# A minibinder at the methionine-rich face of a copper(I)-binding protein

One methionine on a strand of the target, a copper(I)-binding protein, offered a partner two things: a backbone open to hydrogen bonding and a pliable, nonpolar side chain.

Target sequence: MNRVLRTALAAAILIVTPAFAHNGVVHLGPLNISVPFTRATLPNAPVGGGFFTVENTGTEADRLVSASSSVAKDIQIHSMAMEGDVMKMRELPDGLEIPAGETVVLSPGGFHLMFMGLNQAFVEGETVTVTLTFEKAGTVDVVLPVMTSAADAPAASEHAH

Starting minibinder, 63 residues: AKIDENGIYTNRIELIGEAAKMMHDARYLVYLAFPEVKLYYTIIKIKREGNDIVFKYIPKENQ

The predicted pose of the binder on its target:
Amino acid sequence: MNRVLRTALAAAILIVTPAFAHNGVVHLGPLNISVPFTRATLPNAPVGGGFFTVENTGTEADRLVSASSSVAKDIQIHSMAMEGDVMKMRELPDGLEIPAGETVVLSPGGFHLMFMGLNQAFVEGETVTVTLTFEKAGTVDVVLPVMTSAADAPAASEHAH
Amino acid sequence: AKIDENGIYTNRIELIGEAAKMMHDARYLVYLAFPEVKLYYTIIKIKREGNDIVFKYIPKENQ
């Protein structure tokens, strides 16, 4: 499409997700997926997390219905929330709704992916690829940079700005 | 979180449905849910009560 050229992603645009030079935002129809990351794991950790933000710029709600990756036997979609004085964690068997015109954040302590049955450690500085399936927008690969094992993303640093 | 007369904090995570399969990963779940515990506290006890993870922690003495 000739209009793709005006996005300033010149002949360097790849069919693969072009996070290389342009903010790392993955586009899938009306969905914009951003701020991807995971945390480093110990060498034999059985589980790992997956985090990102989904903006739905469309006029219809969508739903994250499943996720998969070659690094894990299974991926569940979870919620965590304080209900009274108790943190409750539950699997979302029907997936996670992304309402029209809204932004949904998957983060530690909130909505998140749980990679289960890991076959490799998540090593800081490397990446993990997850395939996301949305009910309406379809399927896309997202690359999760592996951050520190304590990170709520590197933006959580409280040191001098 | 509740704090007792000795300065010991107690908190709880309830695992619901298929999330209960994560019970053996209790320390990971505590740090996922309460990142400040990893950064500023020492966990002194974690136990299972049914499908609940109950844990006790105290502030780290220095940074």

All structures and effects of edits described here were computed, and none was measured.

That methionine was target M89. The binder's second strand paired with the backbone of target M87 and M89, while its first two helices covered a patch that included target V47, F51, M80 and M114. All edits were made in the binder.

## Round 1: E14D+F34P

E14D+F34P appeared to impair predicted binding severely. Binder E14 had hydrogen-bonded to the backbone of target M87 and M89, and loop residue F34 had rested on target M82 and M87. The variant could not be placed reliably, and either the shorter acid or the rigid proline might have been responsible.

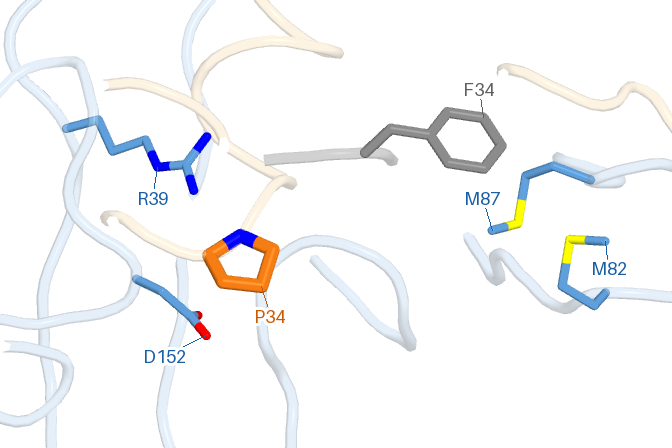
F34P laid onto the earlier pose near target R39, M82, M87 and D152, with the old side chain gray, the new orange and target residues blue. Here and below, any dashes link polar atoms that lie close in one sampled model; the discussion ignores those that don't recur across predictions.

## Round 2: D25Y

Bearing D25Y, the binder was predicted to bind more strongly. The loop aspartate had touched only target V47, whereas tyrosine also reached P46. An aromatic ring probably suited these nonpolar neighbors better than a carboxylate did. This became the running best.

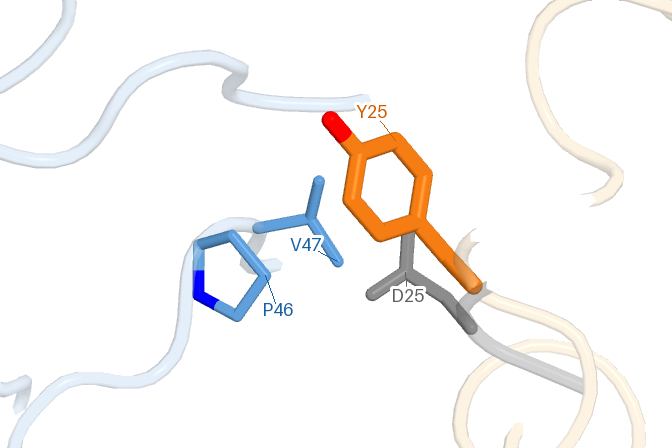
D25Y beside target P46 and V47.

## Round 3: I13H

When I13H was modeled, the complex was greatly destabilized. Binder I13, on the pairing strand, had leaned against target M87, and with histidine no dependable arrangement emerged. Trading a branched, strand-favoring hydrocarbon for a polar ring may have weakened that contact or the strand itself.

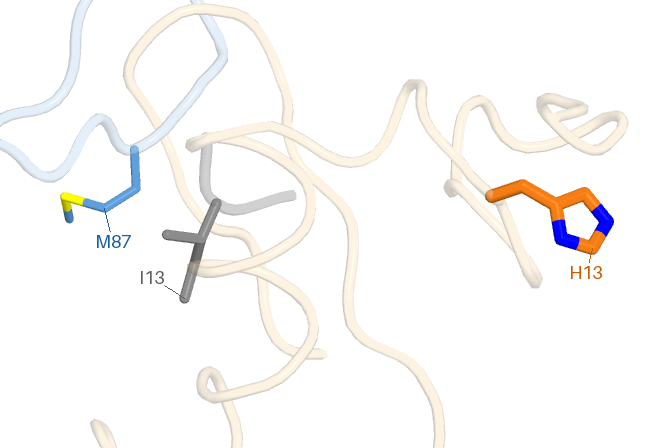
I13H laid onto the earlier pose beside target M87.

## Round 4: A19L+L39G

As I read the prediction, A19L+L39G was a large loss for binding. Binder A19, in the first helix, had fitted against target M89 and R90, and L39, in the third, against target A150. Neither replacement held a steady contact, and the binder shifted, losing the hydrogen bond from its R12 to target M87. Crowding by leucine and loosening of a helix by glycine were both plausible causes.

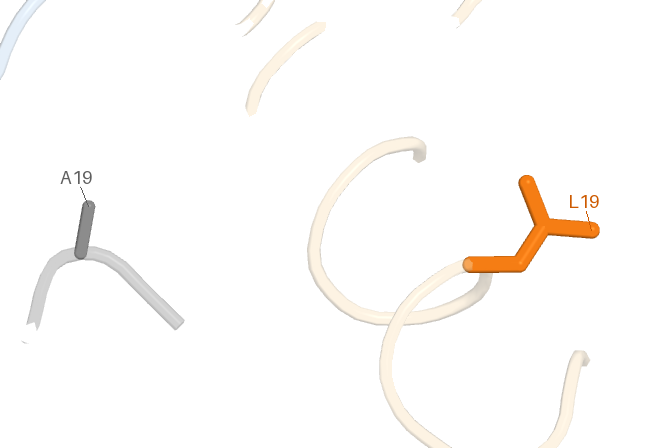
A19L, with the old binder laid onto the new pose.

## Round 5: A33Q+F34S

A33Q+F34S appeared to weaken modeled binding sharply. Binder A33, ending the second helix, had nestled against target M80 and M87, and binder F34 had also met M87. The variant had no trustworthy placement. Two polar side chains presumably matched these methionines poorly, though their effects could not be separated.

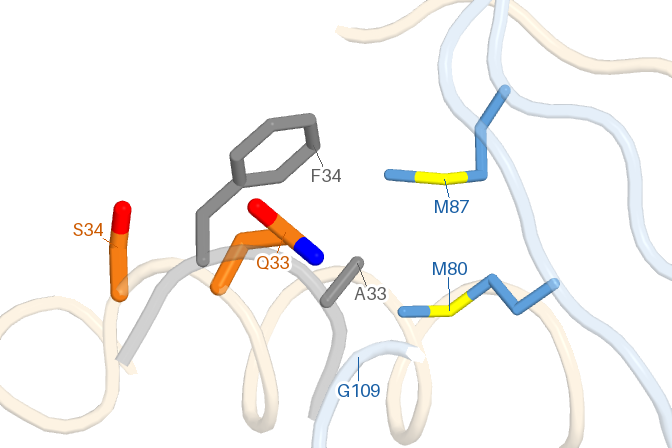
A33Q+F34S near target M80, M87 and G109.

## Round 6: Y25L+L39W

With Y25L+L39W, the binder was expected to bind far less strongly. The edits removed the ring lying on target P46 and V47 and enlarged the side chain that had touched target A150. The resulting geometry was too uncertain to show which mattered.

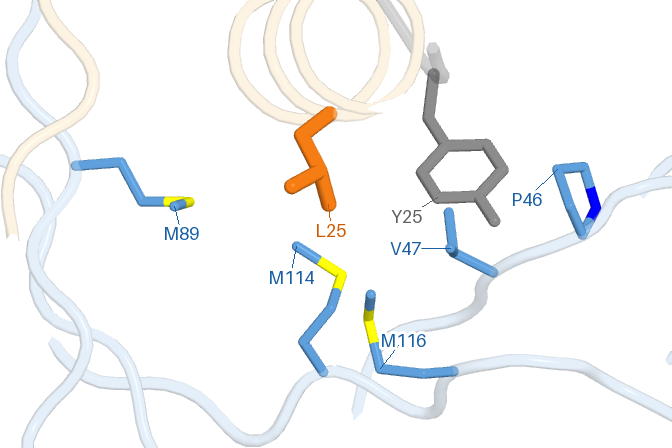
Y25L with target P46, V47, M89, M114 and M116.

## Round 7: E14I

When E14I was modeled, the complex was essentially unaffected. Isoleucine kept the backbone bonds to target M87 and M89 and added contact with V86, while the salt bridge to target K88 and binder R12's backbone bond disappeared. The acid seemed dispensable, but the edit was not kept.

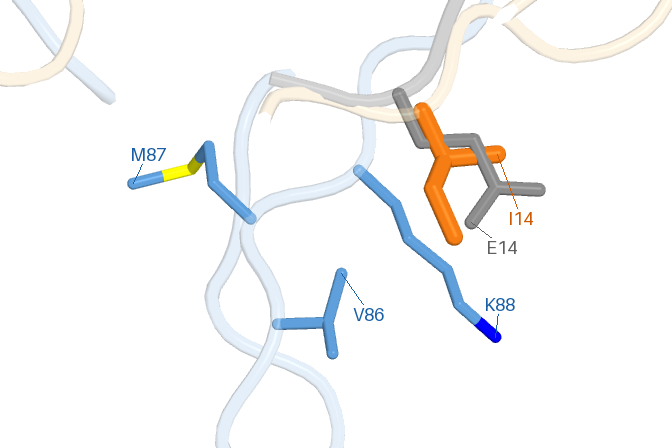
E14I beside target V86, M87 and K88.

## Round 8: Y25D+L32F

To my eye, Y25D+L32F was a heavy predicted loss. It undid the tyrosine on target P46 and V47 and enlarged a second-helix residue seated against target F51, M80, P108 and H112. No reliable complex resulted. Losing the tyrosine probably contributed, although the starting design had docked with aspartate there.

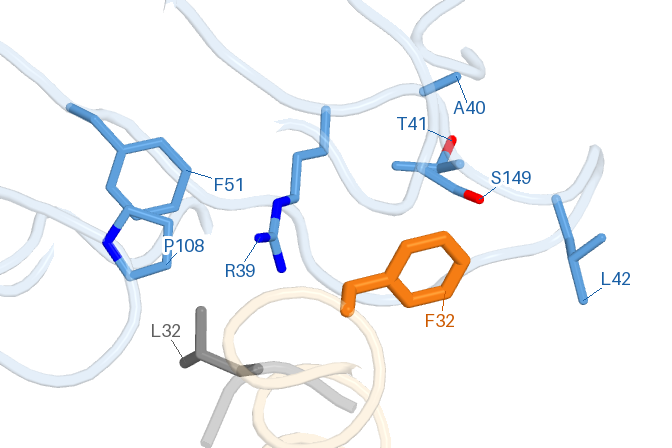
L32F with target residues including R39, L42, F51 and P108.

## Round 9: E14R+Y31H

E14R+Y31H appeared to improve computed binding. Arginine preserved the backbone bonds to target M87 and M89 and reached V86, but brought a positive charge near target K88. In the second helix, histidine only grazed target R39, where tyrosine had made a backbone hydrogen bond. Binder R12's backbone bond was also lost. These contacts did not explain the gain, but the pair joined D25Y in the running best.

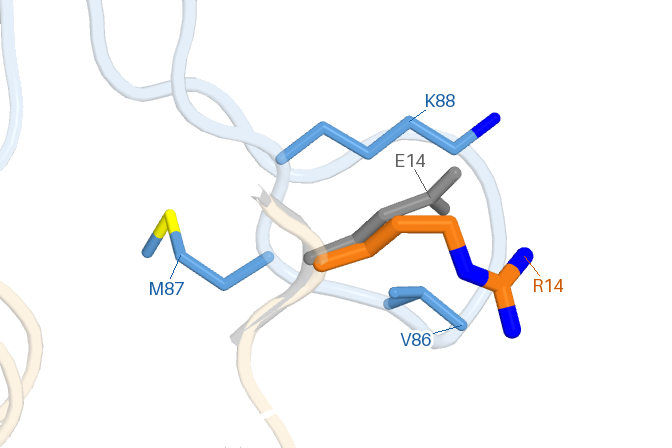
E14R beside target V86, M87 and K88.

## Round 10: Y25L

Carrying Y25L, the binder was predicted to hold the target far more weakly. With the tyrosine gone from target P46 and V47, it found no convincing position. This single edit suggested that nonpolar character was insufficient, perhaps because a flat aromatic face lies against proline better than a branched chain does.

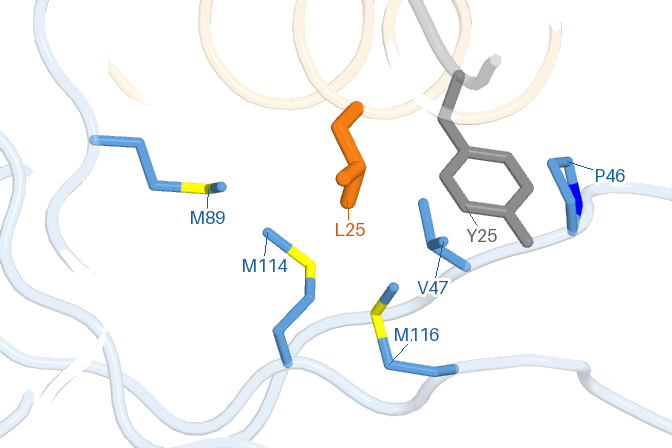
Y25L near target P46, V47, M89, M114 and M116.

## Round 11: I16W+Y25N

Modeling I16W+Y25N left the complex much less stable. On the pairing strand, tryptophan retained isoleucine's contacts with target K88 and R90 and its backbone bond to M89. Asparagine touched target V47 but lost P46. The missing tyrosine was the likelier cause, although tryptophan could not be cleared.

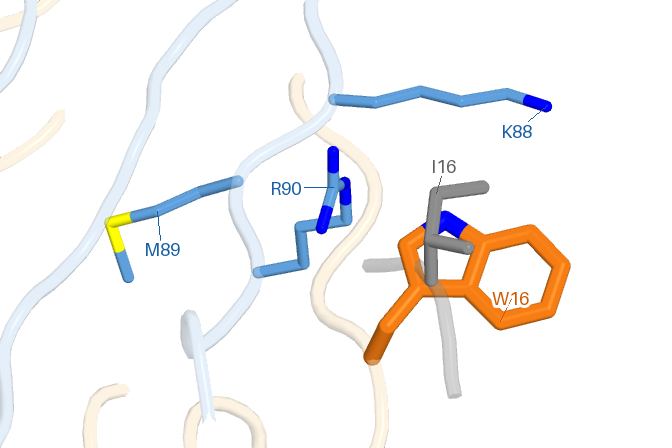
I16W beside target K88, M89 and R90.

## Round 12: L32F+K47E

The way I saw it, L32F+K47E was a gain for predicted binding. Phenylalanine kept target F51, M80 and H112, gave up P108 and a backbone bond to G109, and reached G49, M89 and M114. Binder Y28 gained target L42 and A45, while binder I13 and A19 lost methionine contacts.

Binder position 47, on the third strand, had no lasting target contact before or after, so the ring's fit among methionines was the more plausible, though unisolated, cause. L32F had fared badly alongside Y25D, suggesting that context mattered. Both edits entered the running best.

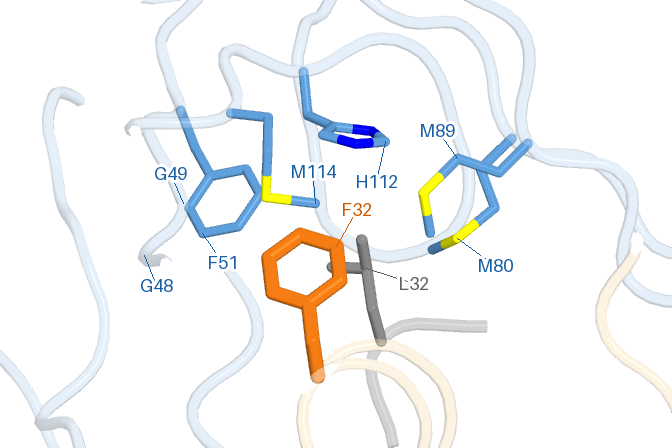
L32F among target G48, G49, F51, M80, M89, H112 and M114.

## Round 13: E18F+K45E

E18F+K45E appeared to impair predicted binding. In the first helix, phenylalanine stayed against target E91 but lost glutamate's backbone hydrogen bond to target Q76. Binder position 45, on the third strand, made no steady contact, although an indirect effect of reversing its charge remained possible.

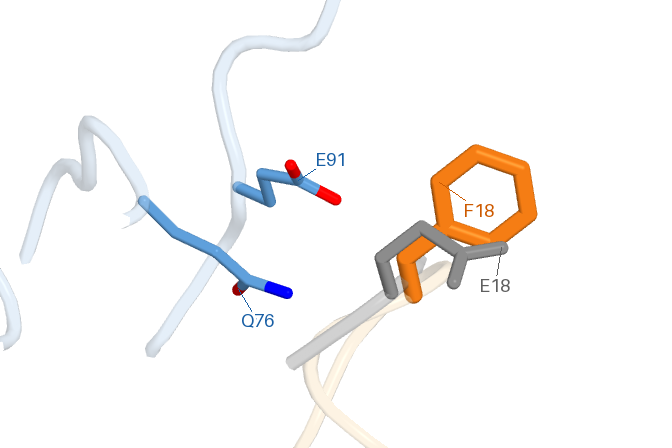
E18F beside target Q76 and E91.

## Round 14: A20P+K38L

Bearing A20P+K38L, the binder was computed to bind less strongly. Binder K38, in the third helix, had lain against target L42. Leucine merely brushed target S149, and binder Y28 lost L42 too. Position 20 stayed off the interface, where proline might have strained the binder's first helix.

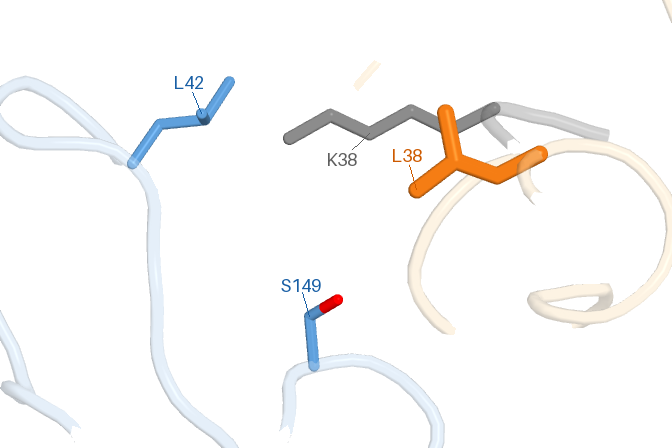
K38L near target L42 and S149.

## Round 15: E18F+I58K

When E18F+I58K was modeled, the complex was destabilized. Phenylalanine again kept target E91 and lost the bond to Q76, while binder position 58, on the fourth strand, had no persistent target contact. The repetition cast suspicion on E18F without isolating it.

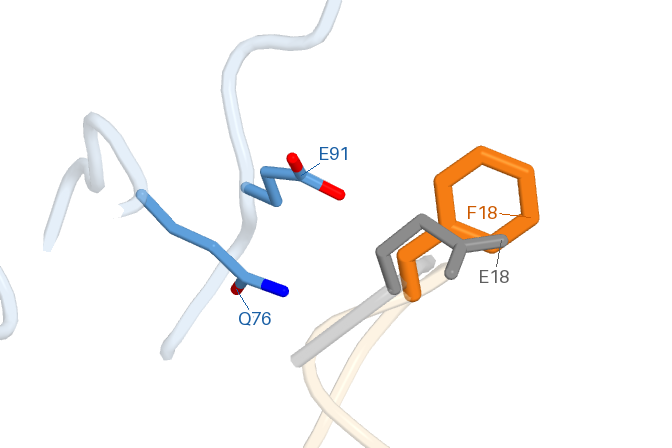
E18F with target Q76 and E91.

## Round 16: E18F+A20P

In my reading, E18F+A20P was a non-event for predicted binding. Phenylalanine still lacked the bond to target Q76, but now reached H78, M89 and R90 as well as E91. Proline, itself off the interface, may have adjusted the helix to allow this compensating fit. Neither edit was therefore invariably harmful, but the running best stood.

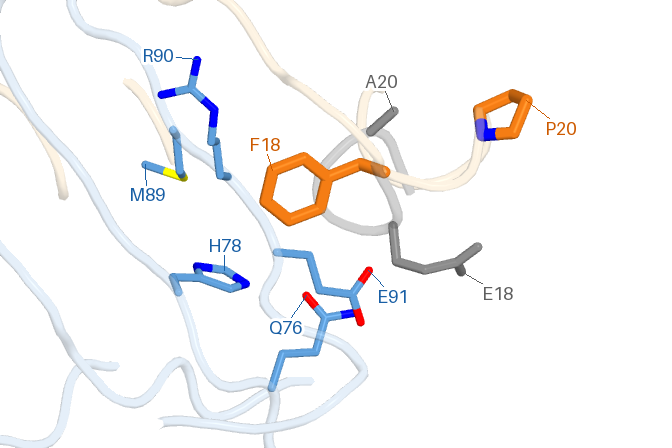
E18F+A20P near target Q76, H78, M89, R90 and E91.

## The resulting design and its lessons

The overall best came from round 12. It carried E14R+D25Y+Y31H+L32F+K47E and was predicted to bind far better than the start, with a confidently modeled interface.

Final sequence: AKIDENGIYTNRIRLIGEAAKMMHYARYLVHFAFPEVKLYYTIIKIEREGNDIVFKYIPKENQ

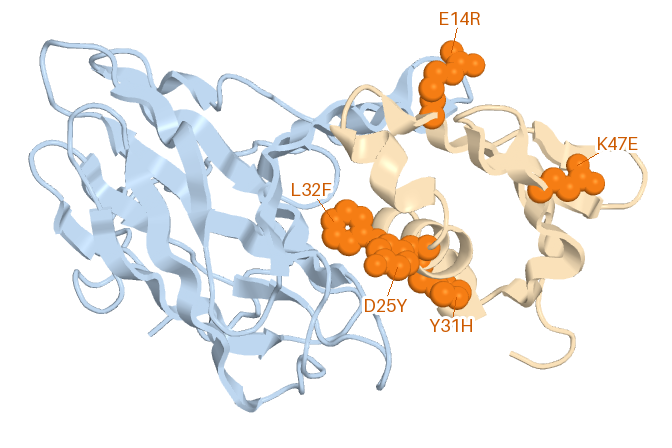
The whole final complex, with the target pale blue, the binder pale orange and side chains that differ from the start as orange spheres.

The predictions favored a binder strand whose positions 12, 14 and 16 paired with the backbone of target M87, M89 and E91. Binder position 14 accepted glutamate, isoleucine or arginine, so its backbone seemed to matter more than its charge. The clearest side-chain preference was tyrosine at binder position 25, against target P46 and V47. With that in place, the favored design set its F32 among target M80, M89 and M114, and retained M22, Y28, A33 and F34 over neighboring, largely nonpolar surface.

The predictions disfavored leucine at binder position 25 and histidine at 13. On the weaker evidence of paired edits, they also argued against bulk at 19, polar residues at 33 and 34, proline at 34, and glycine or tryptophan at 39.